The target is a zinc finger CGNR domain-containing protein from Actinomycetes: MFTFLSGSPCLDLTTTLQVRHQNSARELLATPADVTRWLEQAGLGAGIAVDTEGLRRIIALREVVNRLCRGTGRAEDRAALNAAAASPPLIPQWTGDTVEFRGDLRQALSTLARDAITLLADRKSGRIRECDHPDCSRLFLDSSRSGRRRWCGMSSCGTKAKSADYRRRNSDRARRTGDDLRPE

The starting design is an 89-residue minibinder: GPPLTPEQRALLEEELEDAFAYLQELQEELAFAQENYANAVRAYREGGPLAAYNLNNQKVYRRVMRELRAEIREVEARIRQVRALLARN

Folding the sequences together gives this model.
Amino acid sequence: MFTFLSGSPCLDLTTTLQVRHQNSARELLATPADVTRWLEQAGLGAGIAVDTEGLRRIIALREVVNRLCRGTGRAEDRAALNAAAASPPLIPQWTGDTVEFRGDLRQALSTLARDAITLLADRKSGRIRECDHPDCSRLFLDSSRSGRRRWCGMSSCGTKAKSADYRRRNSDRARRTGDDLRPE
Amino acid sequence: GPPLTPEQRALLEEELEDAFAYLQELQEELAFAQENYANAVRAYREGGPLAAYNLNNQKVYRRVMRELRAEIREVEARIRQVRALLARN
Repeated sequence: MFTFLSGSPCLDLTTTLQVRHQNSARELLATPADVTRWLEQAGLGAGIAVDTEGLRRIIALREVVNRLCRGTGRAEDRAALNAAAASPPLIPQWTGDTVEFRGDLRQALSTLARDAITLLADRKSGRIRECDHPDCSRLFLDSSRSGRRRWCGMSSCGTKAKSADYRRRNSDRARRTGDDLRPE
Repeated sequence: GPPLTPEQRALLEEELEDAFAYLQELQEELAFAQENYANAVRAYREGGPLAAYNLNNQKVYRRVMRELRAEIREVEARIRQVRALLARN
């Protein structure tokens, strides 16, 4: 399942490789159709045609963005990012009620690359963070006033575990007191 | 209903403390989701090639806030029930 909770679309792209630092890492962009779906759900164009080369291109860009945002960039990464950004971005279309964006995959990748360049321009502020939750490793923008947020958010990596733990503790306590204290 | 045993009272007091701690976490997450929603609204108003992304992001955070509010209501309801049980003695 795709999530869009990182605070920017280029960081959301990096979350499509789940549990990235582990042997159990899961690739959510397994097929060209997965890329088309991700772009549509991200608001980066509906029905964009993607072939096998396109799948390779977006994964390559994803890993460039991931490395640069973590400060582990390779010699070729800056040039790769700039090359992707040089293409025209997605083109706005007025629908009568709202804005949609149209274009091909190259334009979607350019839009993502331009987002990454904007994000990297402010990288030294420390607002790009890695989630501290075990087995998460997601990058996110820390928009908190303190600038010290350690987790990407309860709705992305921690919420289900915390809710399940809370409910488990309540169930355990209920068994120890017996059912006669439960509300009817 | 019957009076609480000392063990029953202790377990309910433990649940109350746990529920308040969990409620505080939920409220902090709700505040964070509200900030991200406001950021998405502001970024949309500024325009540019990410406008559709930011409209979508507003929808995402509205759903997150709705889910957190529902969980908060459940925890608050349980707190009221536990307080009522503790007040029986």

The binder is two helices joined by a loop. Helix 1 runs along a basic stretch of the target, from Arg173 past Tyr166 and Lys162 to Arg149. The loop and early helix 2 meet target Leu5, Pro9 and Asp12. All structures and outcomes here are computed rather than measured, with each change in binding taken from how a structure prediction model scores the variant's interface.

## Trial 1: Leu11 and Leu50

The pair p.Leu11Phe/p.Leu50Phe ranks worse than the start. In helix 1, Phe11 keeps target Thr177 but trades Arg176 for Arg173 and Leu181. In the loop, Phe50 adds target Leu44 and Thr111 to Pro9 and Asp115. However, binder Asp18 stops packing against target Tyr166 and Arg173, so the added bulk may unsettle helix 1.

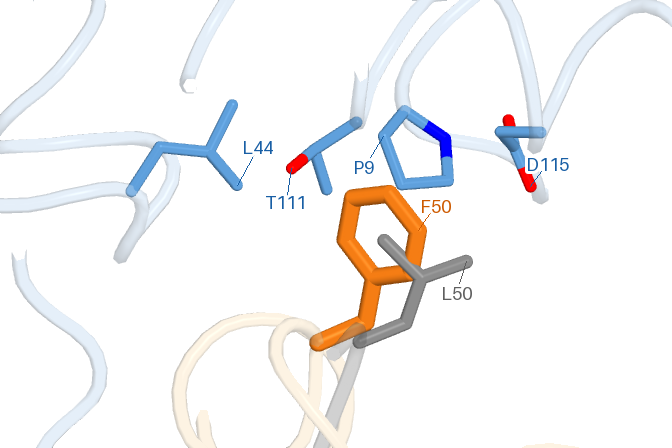
The p.Leu50Phe substitution (old side chain gray, new orange) with target Pro9, Leu44, Thr111 and Asp115 (blue). Dashes in these pictures mark polar contacts in a single prediction; a bond that most other predictions lack is treated as absent in the text.

## Trial 2: Phe32 and Glu35

In helix 1, p.Phe32Tyr/p.Glu35Gln is predicted to stabilize the complex and becomes the running best. Phe32 simply lies against target Arg149, whereas Tyr32 also contacts target Ser143 and Ser144 and hydrogen-bonds to the Leu141 backbone. Neutral Gln35 settles against target Ser143, which the glutamate only grazes. The new hydroxyl plausibly anchors the ring, though either substitution could contribute.

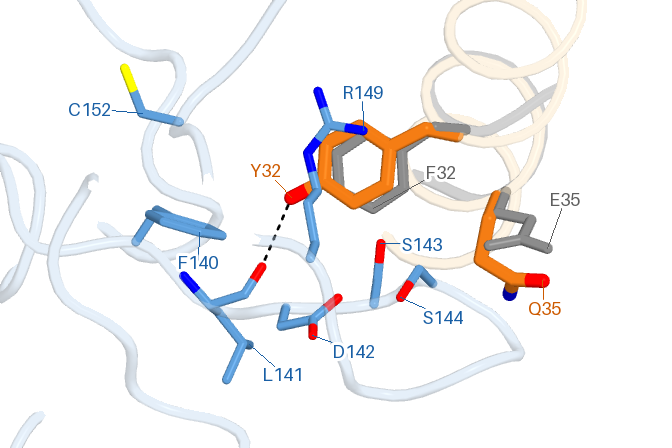
The p.Phe32Tyr/p.Glu35Gln pair with target Leu141, Ser143, Ser144 and Arg149.

## Trial 3: Tyr32 and Tyr53

With p.Tyr32Met/p.Tyr53Lys, the design comes out far behind in the prediction. Met32 holds none of the tyrosine's contacts. In helix 2, Lys53 forms a salt bridge to target Asp12 in place of a hydrogen bond, but gives up the ring's packing against target Ser8 and Pro9. The binder shifts, suggesting that these flexible chains position it less well than the rings.

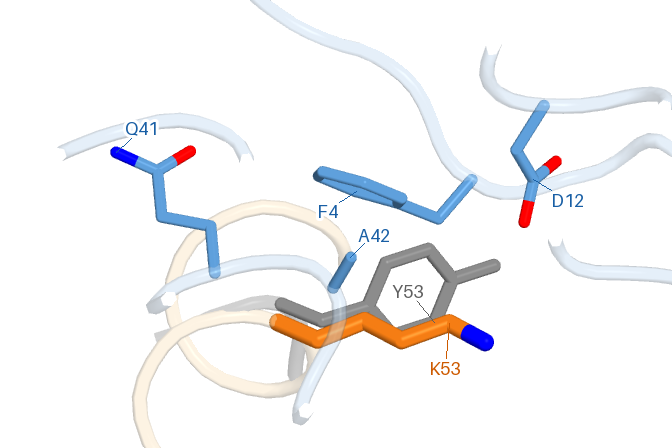
The p.Tyr53Lys substitution, with the old binder laid onto the new pose, beside target Phe4, Asp12, Gln41 and Ala42.

## Trial 4: Tyr32 and Pro49

The variant p.Tyr32Phe/p.Pro49Val is inferior by the score. In the loop, Val49 meets target Leu90, Phe101 and Thr111 just as proline does. Phe32 keeps the ring's packing but loses the hydrogen bond to target Leu141. That points to the hydroxyl, although a less rigid loop could also matter.

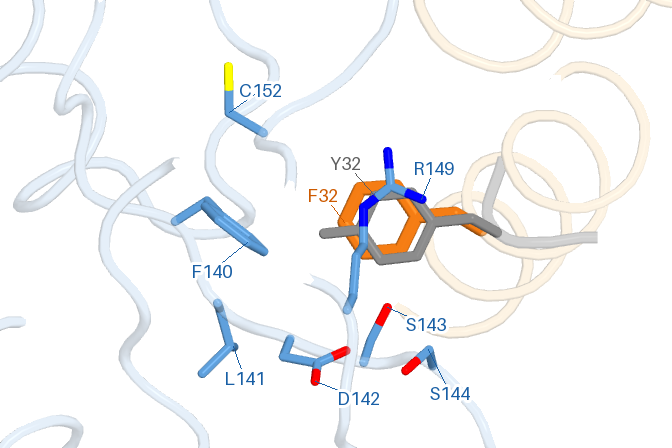
The p.Tyr32Phe substitution with target Leu141, Ser143, Ser144 and Arg149.

## Trial 5: Asn39 and Glu74

Together, p.Asn39His/p.Glu74Gln is predicted to destabilize the complex. His39 in helix 1 loses a glancing contact with target Ser143, while position 74 in helix 2 only brushes target Arg167 either way. These local changes explain little. Farther off, binder Glu29 releases target Met154, and binder Tyr32 leaves target Ser143.

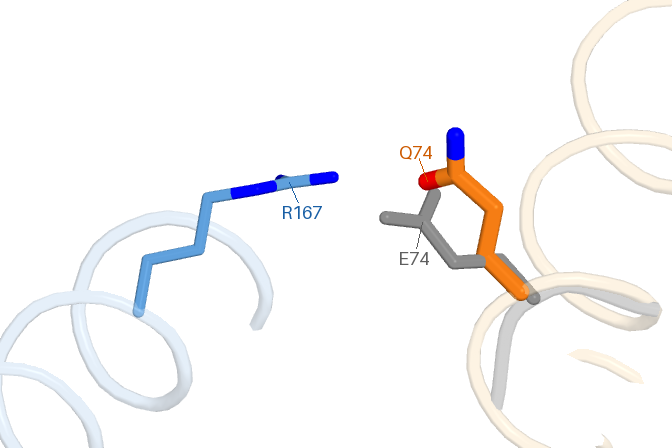
The p.Glu74Gln substitution with target Arg167.

## Trial 6: Glu29 and Gly48

The combination p.Glu29Gln/p.Gly48Asn ranks far worse. In helix 1, Glu29 pairs with target Arg149 and hydrogen-bonds to the Met154 backbone. Uncharged Gln29 loses both interactions and bonds to target Thr159 instead, while binder Tyr32 lets go of target Leu141. Asn48 finds no lasting partner. The cost could lie in the missing charge, the loss of the loop glycine's flexibility, or both.

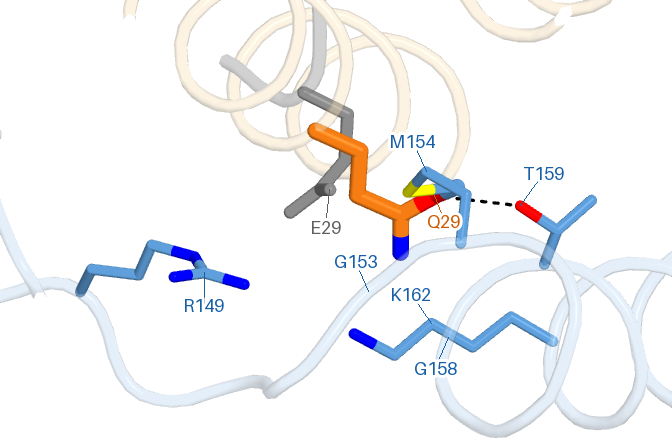
The p.Glu29Gln substitution with target Arg149, Met154, Gly158 and Thr159.

## Trial 7: Asp18 and Pro49

In the prediction, p.Asp18Phe/p.Pro49Ile comes out behind. Asp18 in helix 1 forms salt bridges with target Arg169 and Arg173, whereas Phe18 merely rests against Arg169. Ile49 keeps target Thr111 but exchanges Leu90 and Phe101 for Pro89. A ring probably suits this basic patch less well than a carboxylate, though the loop change may share the blame.

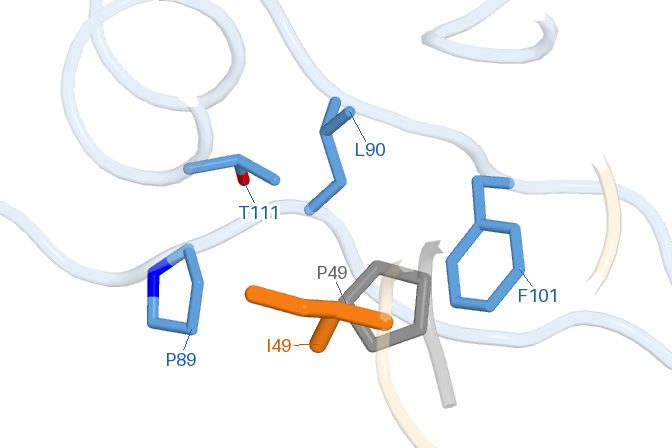
The p.Pro49Ile substitution with target Pro89, Leu90, Phe101 and Thr111.

## Trial 8: Ala19 and Tyr32

By the score, p.Ala19Tyr/p.Tyr32Leu is far inferior. The binder cannot be placed reliably, so there are no new contacts to interpret. Ala19 in helix 1 sits against target Tyr166, where a large ring may not fit, and Leu32 has no hydroxyl to offer target Leu141.

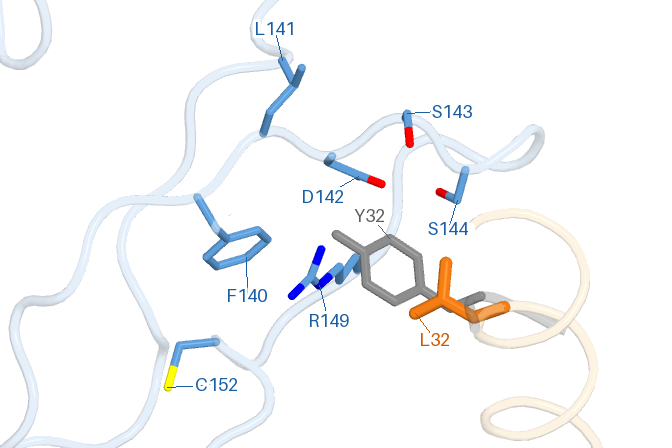
The p.Tyr32Leu substitution with target Leu141, Ser143, Ser144 and Arg149.

## Trial 9: Ala52 and Tyr61

In helix 2, p.Ala52Met/p.Tyr61Trp comes out ahead in the prediction and is carried forward into the running best. Met52 touches target Gly43, as alanine does. Trp61 stays against target Leu5 without the tyrosine's hydrogen bond to its backbone, and binder Val60 gains target Phe4. Larger hydrophobic side chains may cover this surface better, but their separate effects are unknown.

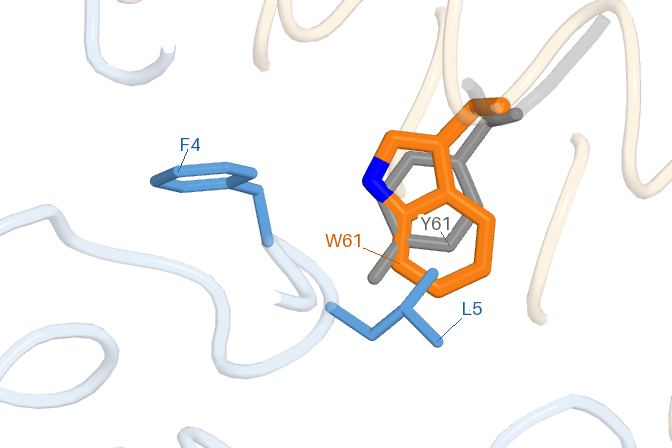
The p.Tyr61Trp substitution with target Phe4 and Leu5.

## Trial 10: Gly48 and Glu71

The pair p.Gly48Leu/p.Glu71Asp is predicted to destabilize the complex greatly. Asp71 in helix 2 retains the salt bridge to target Arg167, and Leu48, like glycine, only skims target Phe101. Next door, however, binder Pro49 comes away from target Phe101 and Thr111. As in trial 6, the loop may need a conformation that glycine allows, although the shorter acid could also contribute.

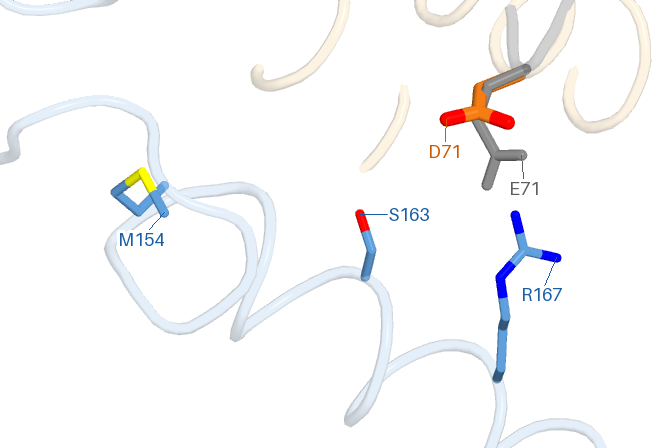
The p.Glu71Asp substitution with target Met154, Ser163 and Arg167.

## Trial 11: Gln8 and Glu74

With p.Gln8Glu/p.Glu74Pro, the design ranks about level, and the running best stands. Glu8 in helix 1 loses the glutamine's contact with target Thr177, and Pro74 gives up a salt bridge to target Arg167. Binder Glu29 also releases target Met154. These contacts appear dispensable, or are offset by new ones, such as binder Glu14 pairing with target Arg176.

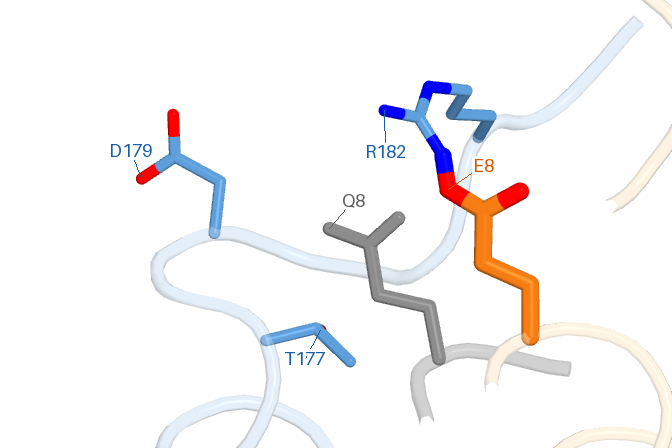
The p.Gln8Glu substitution with target Thr177, Asp179 and Arg182.

## Trial 12: Glu25 and Glu29

The variant p.Glu25Asp/p.Glu29Pro ranks worse. Asp25 preserves the salt bridge to target Lys162, but Pro29 loses the glutamate's links to target Arg149 and Met154. Proline may also distort helix 1, since binder Tyr32 and Asn36 both lose target Ser143.

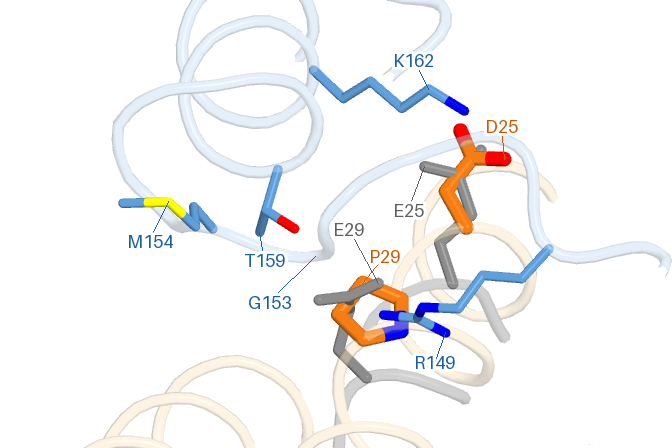
The p.Glu25Asp/p.Glu29Pro pair with target Arg149, Met154 and Lys162.

## Trial 13: Glu29 and Asn36

Against the running best, p.Glu29Ala/p.Asn36Leu is inferior by the score. Ala29 still touches target Met154 but can neither bond to its backbone nor pair with Arg149. Farther along helix 1, Leu36 forfeits the hydrogen bond to target Ser143. Both new residues favor helices, so lost polar contacts are a likelier cause than a weakened helix.

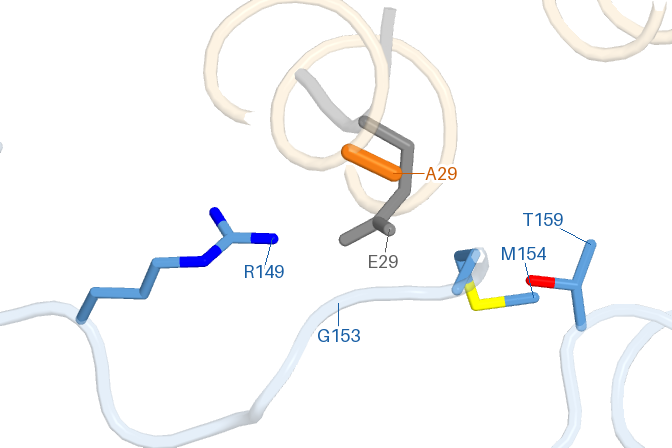
The p.Glu29Ala substitution with target Arg149, Gly153, Met154 and Thr159.

## Trial 14: Tyr32 and Asn57

The prediction puts p.Tyr32Leu/p.Asn57Trp far behind. Leu32 reaches target Arg149 and Gly153 but not Leu141, Ser143 or Ser144. In helix 2, Trp57 lies against target Pro9, replacing the asparagine's hydrogen bond to the target Phe4 backbone. The binder shifts and its Glu29 parts from target Arg149, perhaps because the lost hydrogen bonds help set its register.

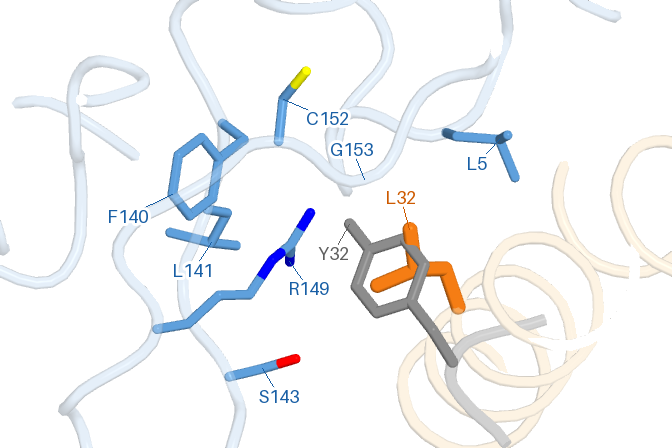
The p.Tyr32Leu substitution with target Leu141, Ser143, Arg149 and Gly153.

## Trial 15: Glu29 and Tyr32

The combination p.Glu29Pro/p.Tyr32Phe is predicted to destabilize the complex. Pro29 again lacks the salt bridge to target Arg149. Phe32 stays on that arginine but leaves target Leu141, Ser143 and Ser144 for Phe140, Cys152 and Gly153. Binder Glu28 picks up the salt bridge, apparently without making up the loss.

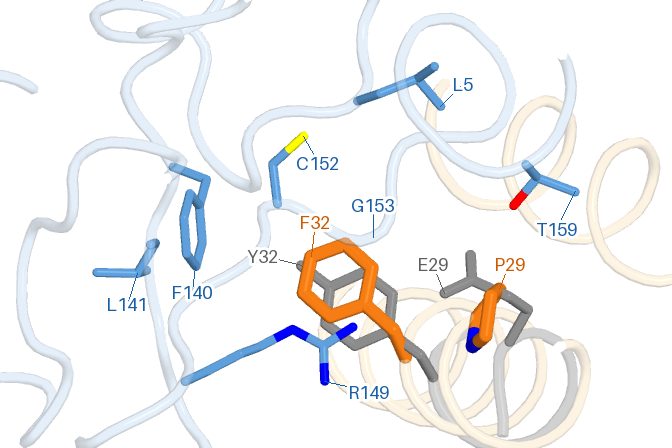
The p.Glu29Pro/p.Tyr32Phe pair with target Phe140, Arg149, Cys152 and Gly153.

## What the target wants

The overall best comes from trial 9, carries p.Phe32Tyr/p.Glu35Gln/p.Ala52Met/p.Tyr61Trp, and ranks far better than the start: GPPLTPEQRALLEEELEDAFAYLQELQEELAYAQQNYANAVRAYREGGPLAMYNLNNQKVWRRVMRELRAEIREVEARIRQVRALLARN

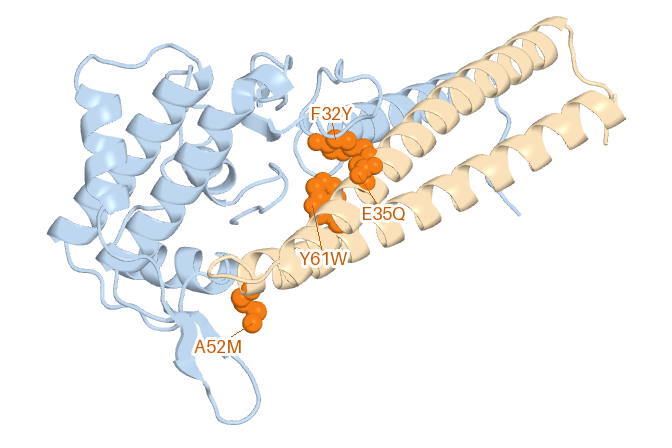
The whole final complex, target pale blue and binder pale orange, with side chains that differ from the start as orange spheres.

Because the substitutions come in pairs, preferences at single positions are inferences. On binder helix 1, the predictions favor acids opposite the target's arginines, notably Asp18 and Glu29, and a small residue at 19. They favor Tyr32, whose ring packs while its hydroxyl reaches the target backbone, with polar Gln35 and Asn36 facing target Ser143.

In the binder's loop, they favor keeping Gly48, Pro49 and Leu50. On helix 2, they favor aromatic Tyr53, hydrogen-bonding Asn57, and hydrophobic Met52 with Trp61. Binder positions 8 and 74 look more tolerant.

The predictions argue against replacing binder Tyr32 or Gly48, removing the charge at 18 or 29, and putting large rings at 19 or 57.